# Mutating a minibinder against poly [ADP-ribose] polymerase

The target is poly [ADP-ribose] polymerase from Sauria.

Target sequence: MTTCFTSEIGAYFGHEINGFVCLNLLFYLLTAFFEPSSTLKHEILKMQIGSVELQLEEGDITKQKTDAIVNITNQTFNRRNGASKAILQGAGPQVVKECDDLASQPHNNLICTQGGNLPCKNIIHLVHGDDIKNQVSQTLMECEERQFTSVVFPAIGTGLYRLETMRVKVVALKPEMVEYKKVQDIFNLTCKGYTIQKIERIQNPYQMKAYQIKKQEMDAKNGSINNERLLFHGTDSTSVTHINSTGFNRSYAGFLPGNGTYFAVNACYSANDTYSKPDASGIKYMYLARVLVGEYCVGSKGLVVPHQKSGTDPTDLYDSVTDHLKKPNLFVIFNDIQAYPEYLITFYL

Starting binder: MSDEELLEKLKKKFEEVLKDFVERHGLKGEVAVGIEGEWAVVNILFIDITLEQLADFLEELVFLIREVFSDPELKQLFREYGLYIIIDQEISN

Here is the predicted structure of the unmutated complex.
């Protein structure tokens, strides 16, 4: 059961870009940048071909936060020189053991492990060989099968090739996945008596980048506090497509603590039919979202921005508002890049 | 050389490759060049290009990129800016 990369990794160029075309492009770019006399290792190059971005940059592959990084290694997946040494040292003993275990099984010169202690989600380990085009093809097929939207390849020296897709995707999670069970457990903590029909992960790379930039700004501003919370947002079936592609809707309901986008601490709050309005079949919808609550204050009726902090700077506002400082039930944000709709939970009584 | 003169040189290098390519393939295409933030941006727009023709163009583009980064005058531009190439198409009726 082999899936063609054409429709899933390839850039969309007006209509559809063949994955075979993307593989040939990456092959020629990688070969051009691997030549011994190339000066491109010091240059900054970015390309956009439809929805696919390719970026050549200088950097440390062990610090990349992509869905995958690529480790060039040997037949036993234990090479300890150059970048492979840094990758295995950074990933840690759990990944080294995983590599040893997988090396003793059929692997077709490619395995995929967890990232371990590295910030990337996964490591794709490739056995070094002369057929770079085939190795790139295998890697992109693995990324497609795992629904990765980003991968980093090592280049000569400290260069990196970053490949990203910017397409919005909605990925159904299987109930046996650890990721599914984590979301289910959070929902069931307060929202008993409902049946979960499905859980979907929303992959929106542009929106995630905007969210992460705002998070970095807030982390720098607020010091050591944790600015991010996982919060719930109930919605109706007609809003789902918009939220997945462009983010959460503002509320005009006029609830305390203000006129923004509301997020509940507990799933049971969002499960109320007022927020998770049942469709014609009785099916209900809510998001488990990442929300940058930051430093917050108690809101008030009619707010359209958070209150000014107690200093003298009129531009120094709180990041969000809540209904209760000591025991929050709700948070309200007023900037759409402060929330990311990571999971959609479809449920019923 | 001024930034404007360097950008015009960059545009001419891309236009020469594009004009030869579109003539050989019976296509239409245009190049625009400018500065956006920290990027020297090259926009390439094709009309009705096929996937096979795009693959052929991208092969030629790799050699052009190496030539552009090796050009002694353009190195002045790339001290301040990265190179950002955007390729897109429009479908005619």
């Amino acid at each position: 059961m082999t899936t063609c990369f054409t429709s899933e990794i390839g850039a969309y160029f007006g209509h559809e870009i063949n994955g075979f075309v993307c593989l040939n492009l990456l092959f020629y770019l990688l070969t051009a940048f691997f030549e011994p006399s190339s000066t491109l290792k010091h240059e900054i190059l970015k390309m956009q071909i439809g929805s696919v971005e390719l970026q050549l940059e200088e950097g440390d592959i062990t610090k990349q936060k992509t869905d995958a990084i690529v480790n060039i290694t040997n037949q036993t997946f234990n090479r300890r020189n150059g970048a492979s040494k840094a990758i295995l040292q950074g990933a840690g003993p759990q990944v080294v053991k995983e590599c040893d275990d997988l090396a003793s099984q059929p692997h077709n010169n490619l395995i995929c492990t967890q990232g371990g202690n590295l910030p990337c989600k996964n490591i794709i380990h490739l056995v070094h060989g002369d057929d770079i085009k085939n190795q790139v093809s295998q890697t992109l097929m693995e990324c497609e099968e795992r629904q990765f939207t980003s991968v980093v390849f090592p280049a000569i020296g400290t260069g990196l090739y970053r490949l990203e897709t910017m397409r919005v995707k909605v990925v159904a999670l299987k109930p046996e996945m650890v990721e599914y069970k984590k979301v289910q457990d959070i929902f069931n903590l307060t929202c008993k008596g409902y049946t979960i029909q499905k859980i979907e992960r929303i992959q929106n790379p542009y929106q995630m980048k905007a969210y992460q930039i705002k998070k970095q700004e807030m982390d720098a501003k607020n010091g050591s506090i944790n600015n991010e919370r996982l919060l719930f947002h109930g919605t109706d079936s007609t809003s789902v497509t918009h939220i997945n592609s462009t983010g959460f809707n503002r509320s005009y309901a006029g609830f305390l603590p203000g006129n923004g986008t509301y997020f509940a601490v507990n799933a049971c709050y969002s499960a109320n039919d007022t927020y998770s309005k049942p469709d014609a079949s009785g099916i209900k919808y809510m998001y488990l979202a990442r929300v940058l609550v930051g430093e917050y204050c108690v809101g008030s009726k009619g707010l359209v921005v958070p209150h000014q902090k107690s200093g003298t700077d009129p531009t120094d506002l709180y990041d969000s508002v809540t209904d209760h400082l000591k025991k929050p039930n709700l948070f309200v944000i007023f900037n759409d890049i402060q929330a990311y709709p990571e999971y959609l939970i479809t449920f019923y009584l | 050389m001024s930034d404007e003169e360097l950008l015009e040189k960059l545009k001419k290098k891309f236009e020469e490759v594009l004009k030869d390519f579109v003539e050989r393939h019976g296509l239409k295409g245009e190049v625009a060049v400018g500065i956006e933030g920290e990027w020297a941006v090259v926009n390439i727009l094709f009309i009705d290009i096929t996937l096979e023709q795009l693959a052929d163009f991208l092969e030629e583009l790799v050699f052009l990129i190496r030539e552009v980064f090796s050009d002694p005058e353009l190195k002045q531009l790339f001290r301040e800016y990265g190179l950002y190439i955007i390729i897109d198409q429009e479908i005619s009726n």

Every structure and binding change here is a computer model's prediction, not a measurement.

## L51Y and F69N

On the binder's second helix, L51 touches target E16, while F69 rests against target E43 and L45. What happens with tyrosine and asparagine in their places?

Result: The pair is predicted to be harmless but no help, and is not kept. The binder shifts, Y51 adds a hydrogen bond to the backbone of target I9, and N69 meets target F34. Gains and losses may cancel.

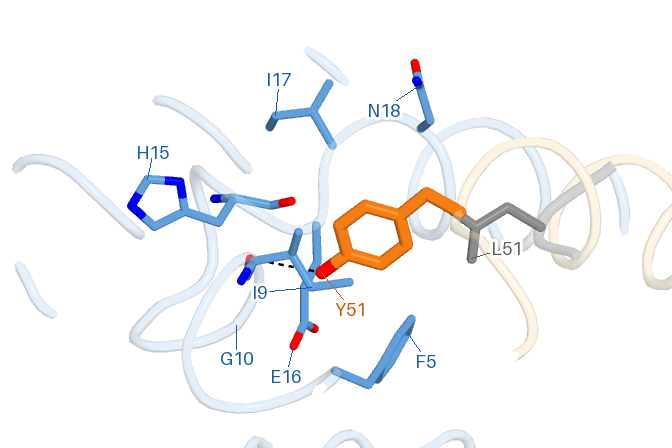
L51Y, with the old side chain gray, the new one orange, and target residues including I9 and E16 blue. Dashes in these pictures mark polar contacts in a single prediction; the text goes by what most predictions agree on, which may be fewer bonds.

## I87E and I91D

Binder I87, in the third strand, pairs backbone to backbone with target Q48. Loop residue I91 has no lasting contact. Can both become acidic?

Result: The mutant ranks far lower and is dropped. The model cannot place it reliably, perhaps because a charge at 87 disrupts hydrophobic packing around the paired strand.

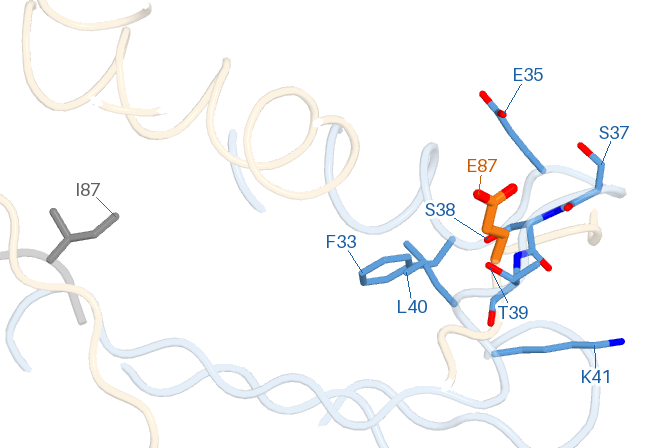
I87E overlaid on the earlier pose, with target residues including F33, E35 and K41.

## L51F and I91F

What if phenylalanine replaces both binder L51, which touches target E16, and the unengaged I91?

Result: The ranking hardly moves, so the starting design stays. F51 lies against target I17 and N18, apparently trading one contact patch for another, while F91 finds no regular partner.

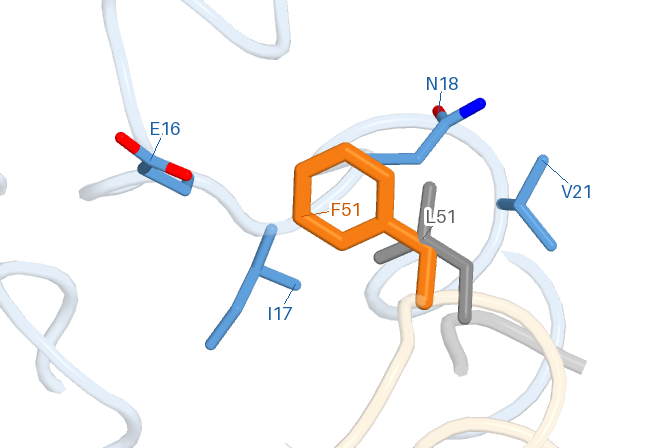
L51F beside target E16, I17, N18 and V21.

## L51V and I85K

Binder L51, next to target E16, shrinks to valine. I85, whose backbone bonds to target K46 and Q48, becomes lysine. How does this combination fare?

Result: It underperforms badly in silico and is discarded, with no dependable binding arrangement. Lysine may be costly in a hydrophobic strand position near target K46, though valine could contribute.

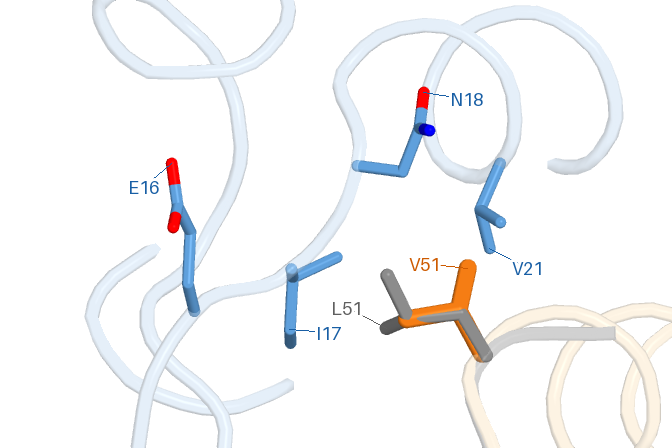
L51V overlaid on the earlier pose, with target E16, I17, N18 and V21.

## A32S and Y84D

Binder A32, in the first strand, has no consistent partner. Y84 lies along target K46, M47 and Q48, hydrogen bonding to Q48. What do serine and aspartate change?

Result: The model sees roughly a tie, and neither mutation is kept. S32 stays unengaged, while D84 forms a salt bridge with target K46 that may offset the lost tyrosine contacts.

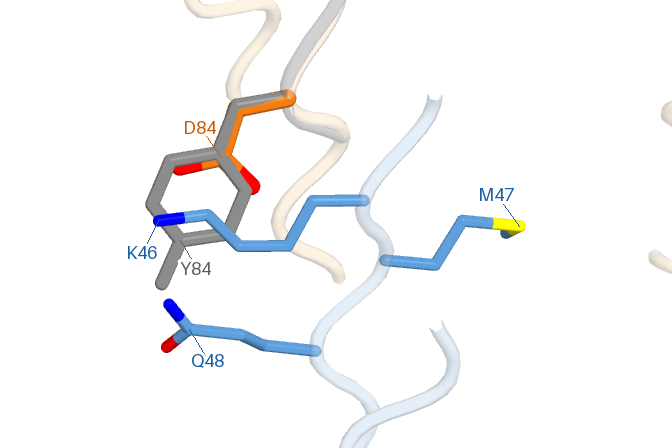
Y84D near target K46, M47 and Q48, with the old binder overlaid on the new pose.

## L54Y and R66H

In the binder's second helix, L54 touches target F13 and R66 has no stable contact. Do tyrosine and histidine suit these positions?

Result: By the model, binding is about equally likely, so the starting design remains. The binder repositions, bringing Y54 against target I49 and H66 against target F33. New contacts need not mean a better interface.

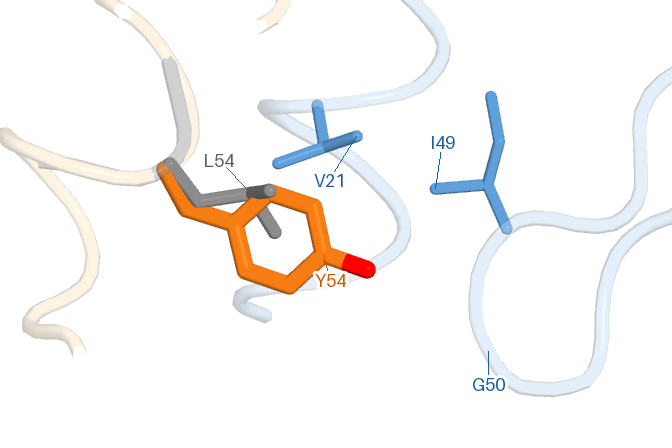
L54Y near target V21, I49 and G50, with the old binder overlaid on the new pose.

## E59A, I86L and I87R

Binder E59, on the second helix, lacks a steady partner. I86 leans on target Q48, and I87 bonds to that residue's backbone. What follows from changing all three?

Result: The trio is predicted to be very harmful and is rejected, with no trustworthy placement. Both charges tried at 87 accompany steep drops, suggesting a need for a hydrophobic side chain, although neither is tested alone.

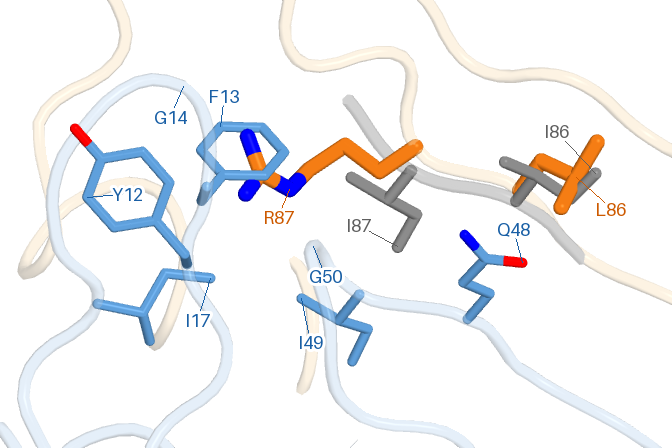
I87R and I86L overlaid on the earlier pose, with target residues including F13, Q48 and I49.

## E59R, D88N and I91V

Binder D88, in the third strand, grazes target F13, while E59 and I91 make no sustained contact. What comes of replacing both acids and trimming the loop residue?

Result: This mutant ranks higher and becomes the best design so far. R59 settles against target L25 and L29, N88 brushes target F5, and V91 stays free. Arginine's long hydrocarbon stem may suit those leucines, but the mutations' effects cannot be separated.

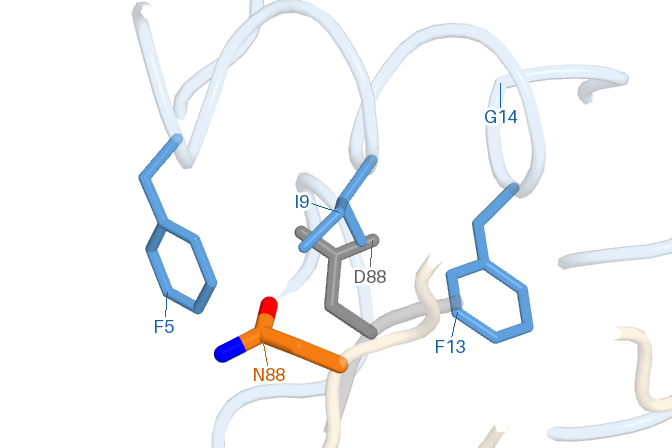
D88N with target F5, I9, F13 and G14.

## Y84D and I85K

Binder Y84 covers target K46 through Q48 and now hydrogen bonds to both Q48 and E53. Binder I85 pairs with the same target strand. Can neighboring opposite charges work here?

Result: The model finds binding far less likely and settles on no clear pose, so both mutations are dropped. Y84D is tolerated earlier, whereas both mutants carrying I85K fall sharply, making lysine the likelier cause.

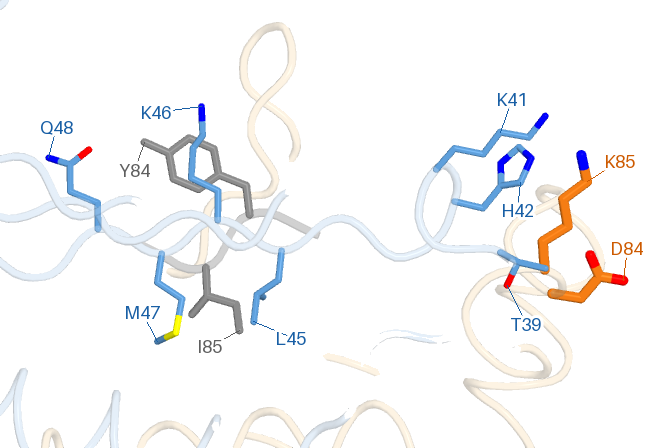
Y84D and I85K overlaid on the earlier pose, with target residues including L45, K46 and Q48.

## A55D and R66K

In the best design so far, helix residue A55 skims target C22 and L25, and R66 touches target F33. How do aspartate and lysine compare?

Result: The mutant outperforms in silico, and both mutations carry forward. In a shifted pose, D55 touches target F20 and hydrogen bonds to target N24 and Y28, while K66 meets target F34. Binder L58 and R59 also engage Y28. Aspartate's ability to accept hydrogen bonds plausibly helps, though K66 may share the credit.

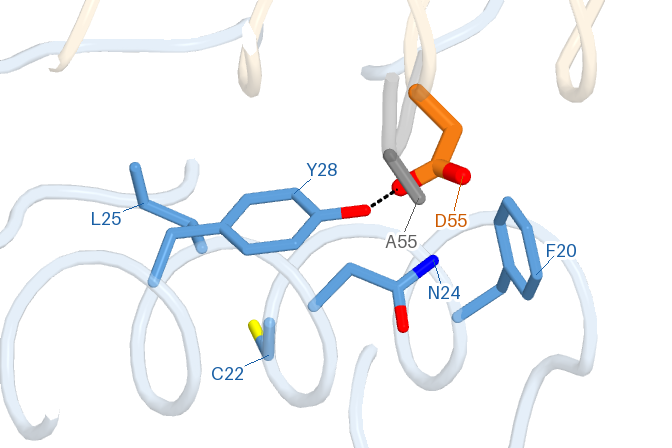
A55D among target F20, C22, N24, L25 and Y28.

## L27I and I47T

Neither binder L27, in a loop, nor I47, in the second strand, regularly touches the target. Does changing them matter?

Result: The mutant ranks about level and is set aside. Both positions remain unengaged, and contacts gained elsewhere, including a salt bridge from binder E38 to target K41, bring no clear benefit.

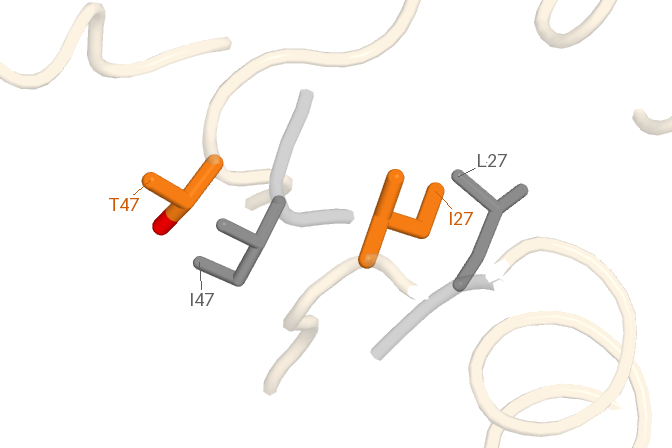
L27I and I47T, with no target residue near enough to draw.

## D55I and F78Y

Binder D55 hydrogen bonds to target N24 and Y28, while F78, in the third helix, has no persistent contact. What do isoleucine and tyrosine do here?

Result: The pair is predicted to be harmful and is not kept. I55 touches target V21 instead, Y78 grazes target L40, and binder L58 loses target Y28. Isoleucine's side chain cannot hydrogen bond, which probably contributes to the decline.

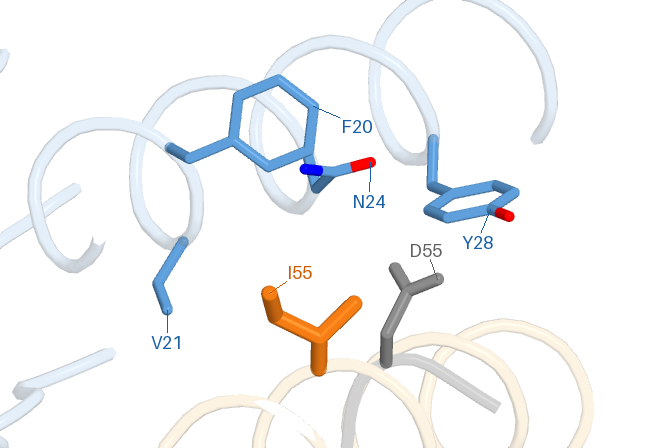
D55I with target F20, V21, N24 and Y28.

## V17L and N43D

Binder V17, in the first helix, and N43, in the second strand, both lack steady target partners. What happens with a larger residue at 17 and an acid at 43?

Result: The mutant ranks higher, and both mutations are kept. The pose adjusts, with salt bridges from D43 to target K174 and from binder E38 to target K41. Charge pairing is a plausible cause, although L17, still unengaged, could act through the binder's fold.

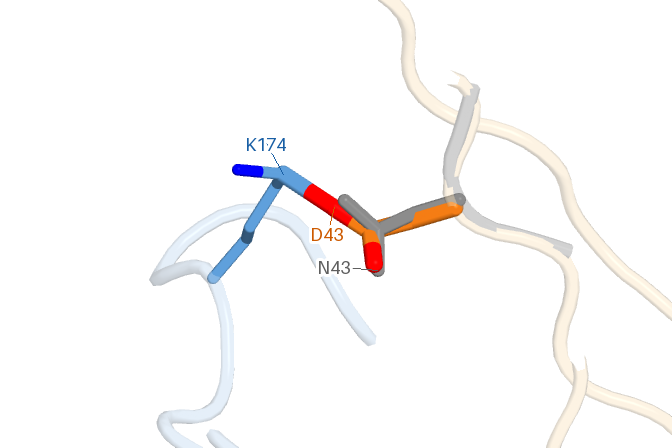
N43D beside target K174, with the old binder overlaid on the new pose.

## The final design

The overall best carries V17L, N43D, A55D, E59R, R66K, D88N and I91V. It ranks far higher than the start, and its interface is predicted with confidence.

Final binder: MSDEELLEKLKKKFEELLKDFVERHGLKGEVAVGIEGEWAVVDILFIDITLEQLDDFLRELVFLIKEVFSDPELKQLFREYGLYIIINQEVSN

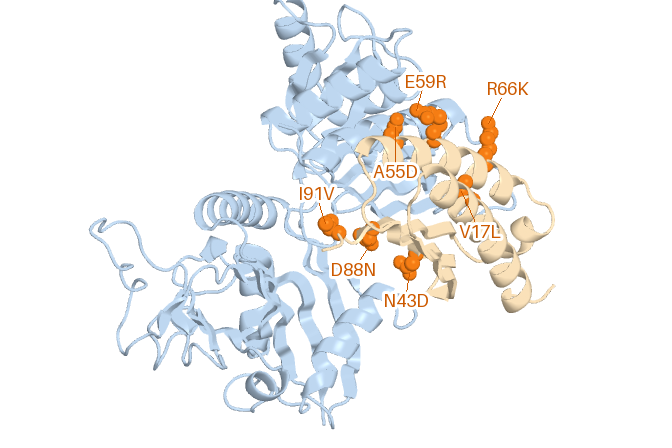
The final complex, with the target pale blue, the binder pale orange and mutated side chains as orange spheres.

## What this target wants

The predictions favor a binder strand whose L83, I85 and I87 pair with the backbone of target I44, K46 and Q48. Alongside it, hydrophobic binder residues L58, V62 and I65 cover target Y28, L29, F34, L45, M47 and I49.

Around that core, they favor matched polar groups: aspartate at binder position 55 for target N24 and Y28, arginine at 59 for target Y28, and aspartate at 43 for target K174. Each arrives with other mutations, so its individual value is inferred.

Binder positions 51, 54, 69 and 84 appear more forgiving. The predictions argue against a hydrophobic replacement for D55 and, most strongly, against lysine at 85 or either charge at 87.